# Substitutions in a minibinder against a DUF306 domain-containing protein

The target was a DUF306 domain-containing protein from Alphaproteobacteria.

Target sequence: MRAFLIAAAAMATCITSASAQSRDAFEGTWAFQTSSYGTEQVGAIMSGAAVISRARGGRYTIRLISNERLVNRETGESAFLTARQACTGENSDGQFTISCQMAEPLEGYEADNFVLQQGETDQLVGVLSSNTSSQVTFSRLR

Starting binder sequence: MEISKEQYEELLKKLKKRGIDLSEKQLEQLVRFYKSAMENYGSFDEEDFKLAVAAAMFIDENQ

Modelled complex:
Amino acid sequence: MRAFLIAAAAMATCITSASAQSRDAFEGTWAFQTSSYGTEQVGAIMSGAAVISRARGGRYTIRLISNERLVNRETGESAFLTARQACTGENSDGQFTISCQMAEPLEGYEADNFVLQQGETDQLVGVLSSNTSSQVTFSRLR
Amino acid sequence: MEISKEQYEELLKKLKKRGIDLSEKQLEQLVRFYKSAMENYGSFDEEDFKLAVAAAMFIDENQ
């Protein structure tokens, strides 16, 4: 009999320690960017960042700032919209839904919603939810 | 859309204080974020800065 049982427990402990460091699948500071969306006349890409903090019962509080780049598809002229959003996140069976409200109003701007799933390590993937869907990737920065 | 030299230098000072080194493209994104926030809200507070830097560090070529 060899003493590898102790080494196996130590290796499992190391793996467990690495897993404990990752903690919550959704907490952290995340950057995000969408694929292109919009109409035939106006293209859009949204980027931004969110701080996701665990609350109770599989829910999360989220501070989110977004920058939407709007491009006139005919002229190439660009405009930018920055939105401050306060959101809630909910994990339900591996689907993470972000529902936002405007933290500070911006006339004509509707708050954004996201439906996400875990992707690769430190990645959430899914859609910016609206009348049209755009793919979005969240990447954990911390 | 333009920012003053003082505004630009303040952004650089904040980055230096945090030890953050942005590429030229990433810095341009931060400036665009700042400009649009000032235009939309008339303010760009510490939380806006932290989040805008986080977003700028995730730049891809479609921005």

All structures and binding outcomes described here were computed, not measured.

## F33D and D48V

Under the F33D/D48V mutant, predicted interaction with the target was strongly disfavoured relative to the starting design, which remained the template (the best design so far). Binder F33, in helix 2, had packed against target I65, S66, N67 and T82, while D48, in helix 3, had contacted I65 and formed a salt bridge with R84. The mutant could not be placed reliably. Putting charge on a partly hydrophobic patch or removing the salt bridge could have been responsible.

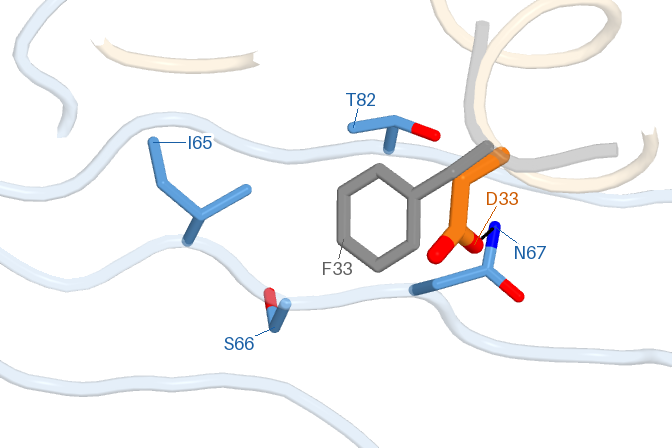
F33D beside target I65, S66, N67 and T82, with the old side chain gray, the new one orange and target residues blue. Dashes in these pictures mark polar contacts in a single prediction; a bond that most other predictions lack is treated as absent in the text.

## L51K, A54Y and F58W

L51K, A54Y and F58W together in helix 3 were predicted to disfavour binding. Binder L51 had rested on target A49, A50 and I65, A54 had grazed T29, A31, A49 and L141, and F58 had covered A31, F32, Q33 and S139. No dependable pose emerged, possibly because charge and added bulk suited these largely nonpolar strands poorly.

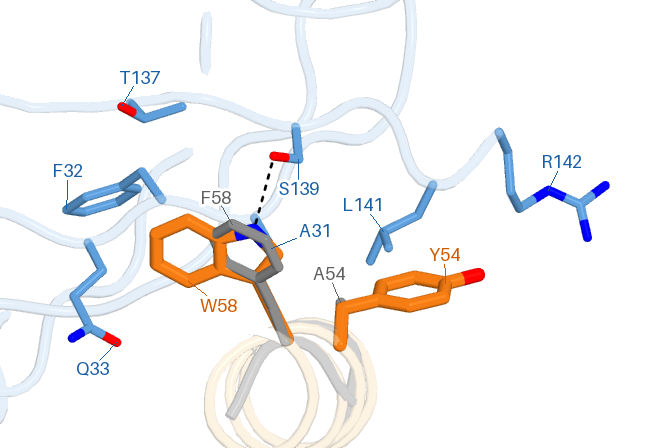
F58W and A54Y near target A31, F32, Q33, S139 and L141.

## Y41W and N62H

With Y41W and N62H, predicted binding deteriorated versus the template. Binder Y41, in helix 2, had packed against target A83, R84, E104 and L106 and hydrogen-bonded to the R84 and E104 backbones, whereas loop residue N62 had no stable contact. The mutant's placement was uncertain. Tryptophan lacks the tyrosine hydroxyl, a plausible but unisolated cause.

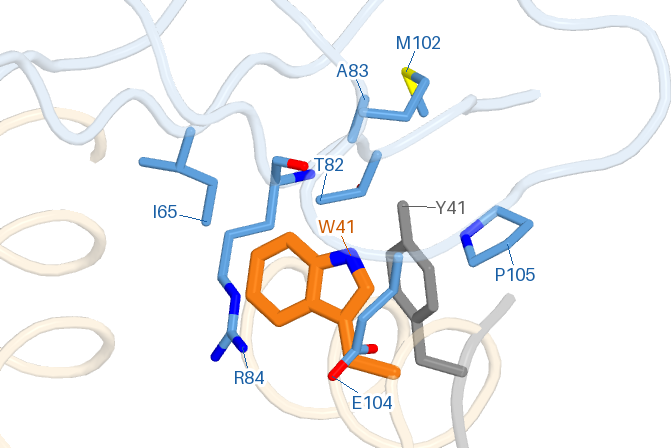
Y41W near target A83, R84 and E104.

## L51P

Under the L51P mutant, interaction was predicted to be disfavoured, and no reliable complex was obtained. Proline probably distorted helix 3 and could not replace the leucine's packing on target A49, A50 and I65.

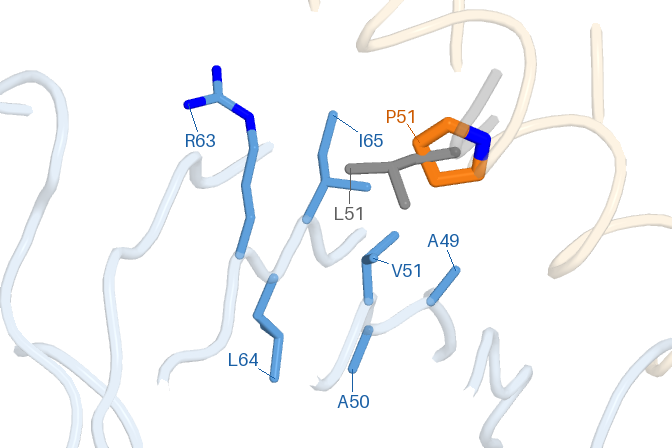
L51P near target A49, A50 and I65.

## F33I and F58L

F33I and F58L within the binding region favoured predicted binding, and this mutant became the template. Binder I33 retained only target N67 among its former partners, and L58 kept A31, F32 and Q33 but not S139. Binder D48 also lost contact with target I65. These losses did not explain the gain, although smaller aliphatic side chains may have let the helices seat more comfortably.

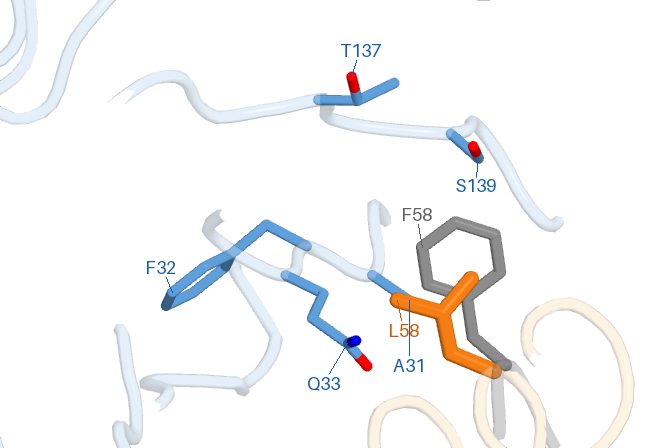
F58L near target A31, F32, Q33 and S139.

## R32K, F44K and A55R

With R32K, F44K and A55R, predicted binding deteriorated sharply, leaving no trustworthy pose. In the template, binder R32 (helix 2) had packed on target F80, loop residue F44 had brushed R84, and A55 (helix 3) had sat against G48. Arginine may have been too large for that close approach, and K44 may have repelled target R84.

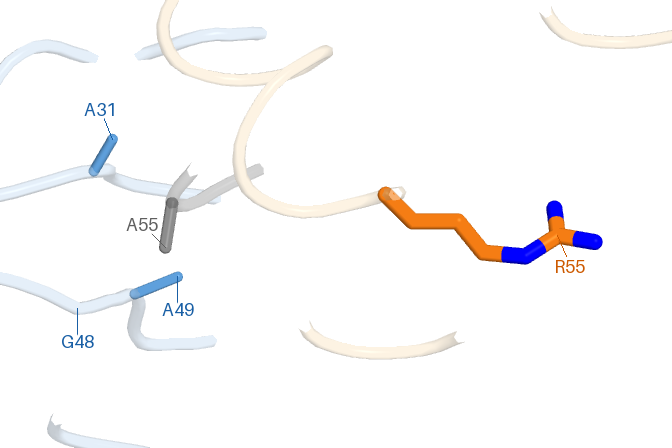
A55R, laid onto the template's pose, near target A31, G48 and A49.

## N40Q

Under the N40Q mutant, predicted interaction was favoured, and the substitution was carried forward. Binder Q40, in helix 2, preserved the asparagine's hydrogen bond to the target T82 backbone and its contact with L106, while adding packing on L81 and T82. Binder Y41 gained a hydrogen bond to the T82 backbone and lost contact with A83. The extra methylene apparently extended packing without sacrificing the amide.

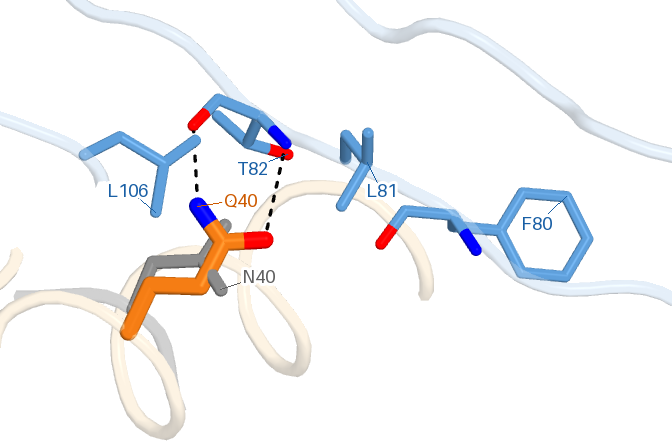
N40Q near target L81, T82 and L106.

## L51I

L51I in the binding region was predicted to disfavour binding strongly. The isoleucine kept target A49 and I65 but exchanged A50 for V51. In helix 2, binder I33 and S36 gained contacts with target F80, while Q40 lost its packing on T82. Branching near the backbone may have shifted how the whole binder sat.

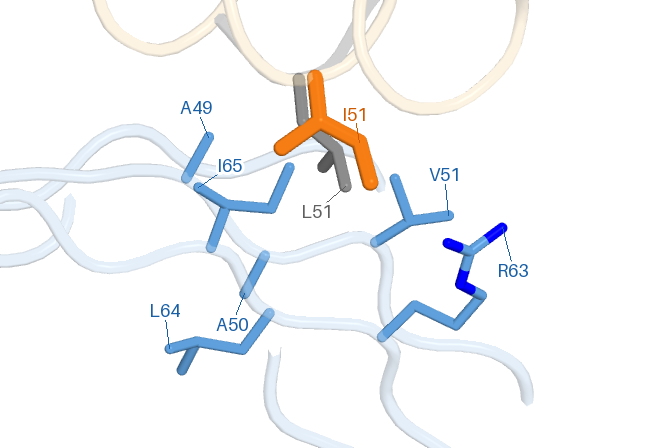
L51I near target A49, A50, V51 and I65.

## S43T

With S43T, predicted binding held steady, and the template was retained. Both residues at this binder loop position hydrogen-bonded to target R84 through backbone and side chain, suggesting that the shared hydroxyl sufficed. Binder L51 gained contact with target V51 without evident benefit.

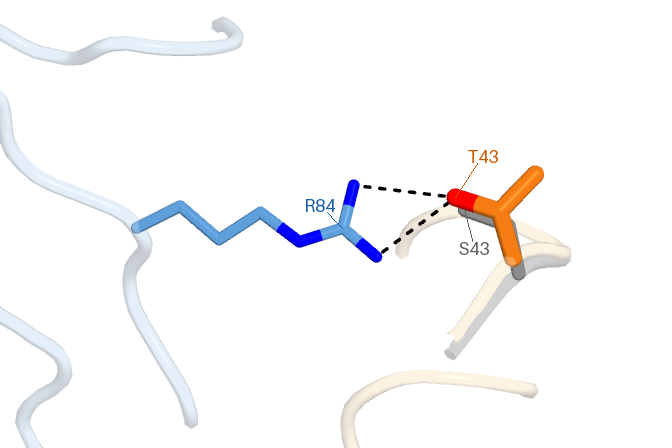
S43T beside target R84.

## R32Q

Under the R32Q mutant, predicted interaction was essentially unaffected, and the substitution was not kept. Glutamine packed on target F80 as arginine had, suggesting that this contact did not require a positive charge.

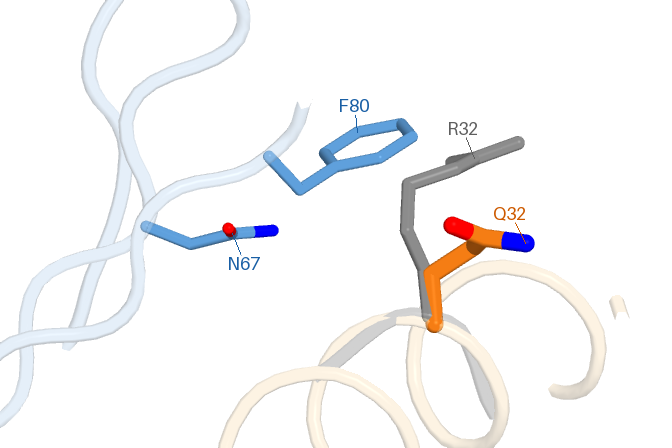
R32Q near target N67 and F80.

## Q40F, D48E and A54D

Q40F, D48E and A54D together strongly disfavoured predicted binding, and the pose was unresolved. Phenylalanine could not reproduce the side-chain hydrogen bonding of binder Q40 with the target T82 backbone. D48E lengthened the acid paired with target R84, and A54D put charge near target A31, A49 and L141. Any of these could have contributed.

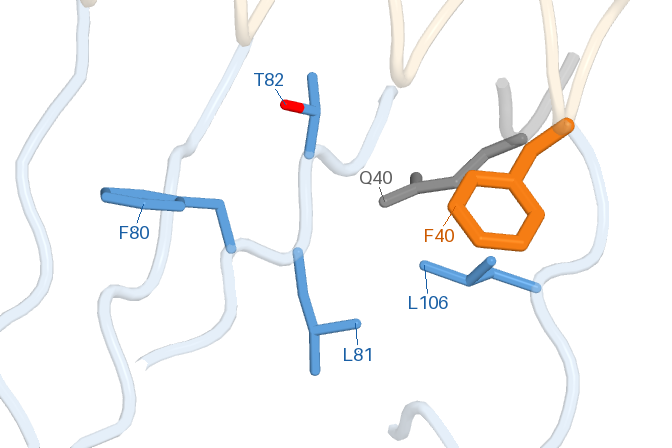
Q40F near target L81, T82 and L106.

## A54L and L58M

With A54L and L58M, predicted binding fell far below that of the template, with no credible placement. Binder A54 had only skimmed the target, while L58 had packed on target A31, F32 and Q33. Every mutant replacing A54 fared worse, hinting at limited room there, but each also carried other substitutions.

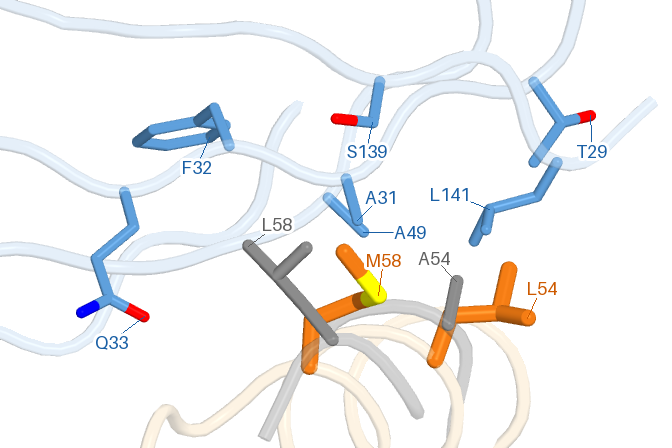
L58M and A54L near target T29, A31, F32, Q33, A49 and L141.

## A37N, E47L and A55V

Under the A37N/E47L/A55V mutant, predicted interaction was strongly disfavoured. Binder A37 had lightly contacted target T82, whereas N37 hydrogen-bonded to R84. In helix 3, L47 still packed on target R63 but lost the glutamate's salt bridge, and V55 added target A49 to the G48 contact. The lost charge pair, or valine holding the helix away from the strand, may have outweighed the new contacts.

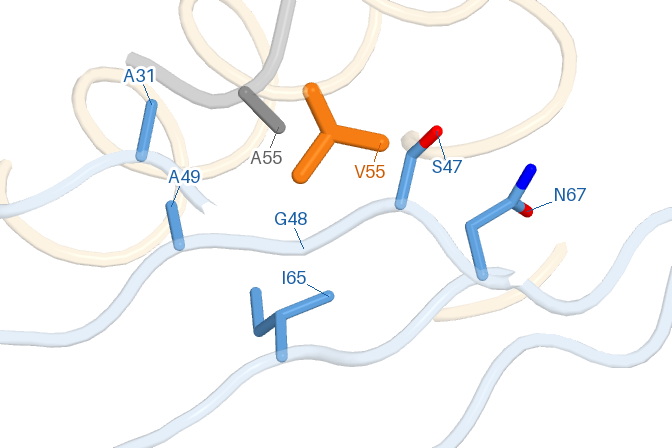
A55V near target G48 and A49.

## S36T

S36T in the binding region had a neutral influence on predicted binding and was not adopted. In helix 2, the serine's hydrogen bond to target T82 gave way to threonine packing on F80, L81 and T82, apparently an even exchange.

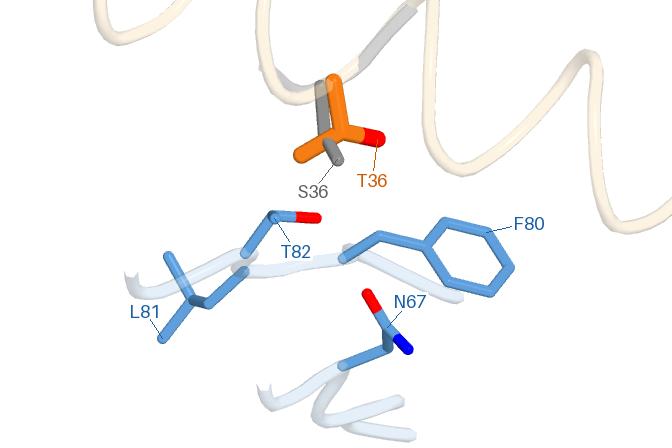
S36T near target F80, L81 and T82.

## L51M and A52V

With L51M and A52V, predicted binding deteriorated markedly. Binder M51 kept the leucine's partners and also reached target V51, R63 and L64, while V52 packed on I65, which alanine had hardly reached. Binder S36 gained a hydrogen bond to the target F80 backbone. The broader contacts did not account for the decline, though crowding around target I65 was possible.

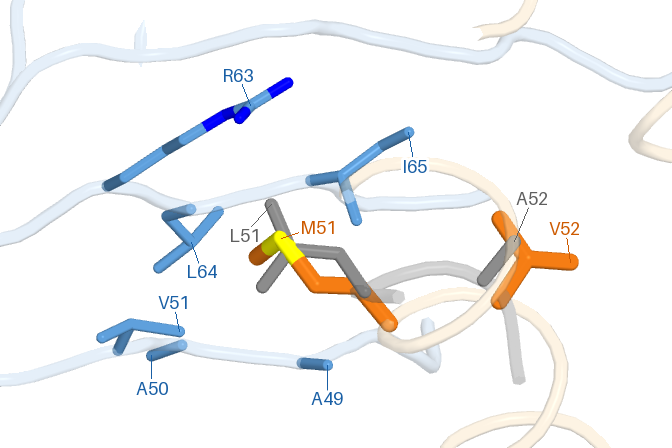
L51M and A52V near target A49, A50, V51, R63, L64 and I65.

## Q40H

Under the Q40H mutant, predicted interaction was disfavoured. Histidine packed on target T82 and L106 but lost L81 and the hydrogen bond to the T82 backbone. A new bond from binder S36 to the target F80 backbone did not appear to compensate. The rigid ring probably could not match the geometry of a flexible amide.

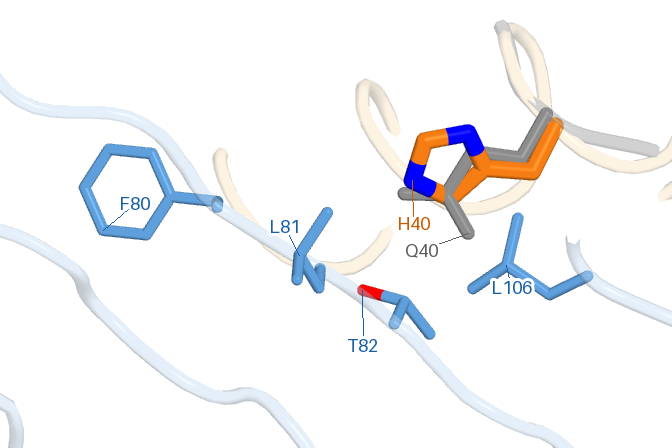
Q40H near target L81, T82 and L106.

## L27I, R32Q and S36T

L27I, R32Q and S36T together in helix 2 favoured predicted binding and were all retained. Binder Q32 kept target F80 and now hydrogen-bonded to N67, T36 again traded the T82 hydrogen bond for packing on F80, L81 and T82, and M57 gained contact with target L141. Neither residue at position 27 contacted the target steadily. R32Q and S36T had each been neutral alone, so the gain may have reflected their combination, an indirect effect of L27I, or both.

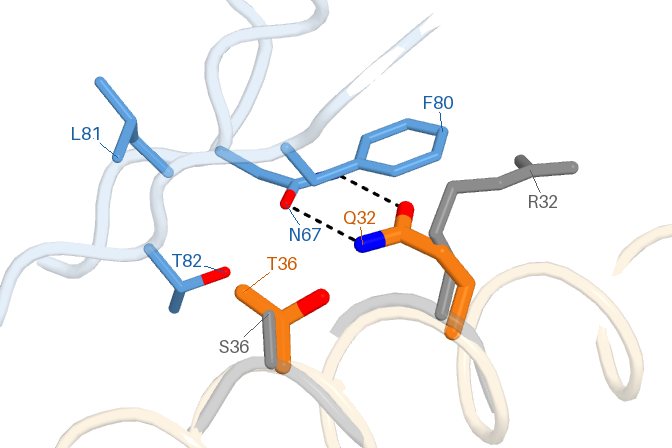
S36T and R32Q near target N67, F80, L81 and T82.

## Final design and target preferences

The best design carried L27I, R32Q, F33I, S36T, N40Q and F58L. It had a confidently modelled interface and far better predicted binding than the starting design.

Final binder sequence: MEISKEQYEELLKKLKKRGIDLSEKQIEQLVQIYKTAMEQYGSFDEEDFKLAVAAAMLIDENQ

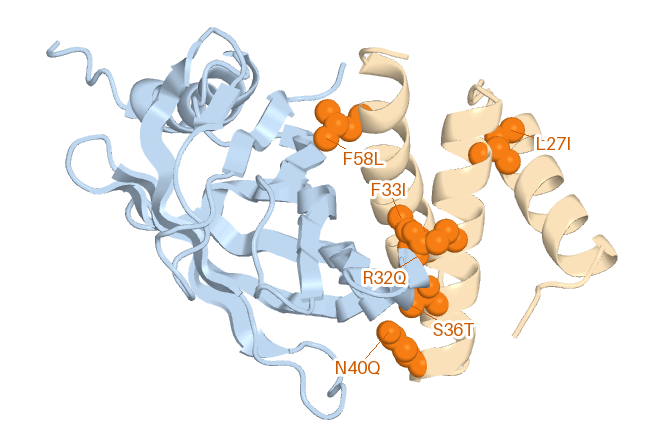
The final complex, with the target pale blue, the binder pale orange and side chains differing from the start shown as orange spheres.

In helix 2, the predictions favoured glutamine at binder position 40, bonding to the target T82 backbone and packing on L106, with Y41 against target R84 and E104. Binder Q32, I33 and T36 covered target N67 and F80 to T82. The target's arginines were met by complementary groups: binder E47 for R63, and D48 plus a hydroxyl at position 43 for R84.

In helix 3, the predictions favoured moderate aliphatic side chains: binder L51 on target A49, A50 and I65, L58 on target A31 to Q33, and M57 on target L141. Even isoleucine was a poor replacement at position 51. The predictions argued against proline there and rings at position 40. Less certainly, because these changes came only in combinations, they argued against enlarging binder A52, A54 or A55, removing the acids, or placing charge on the nonpolar strands.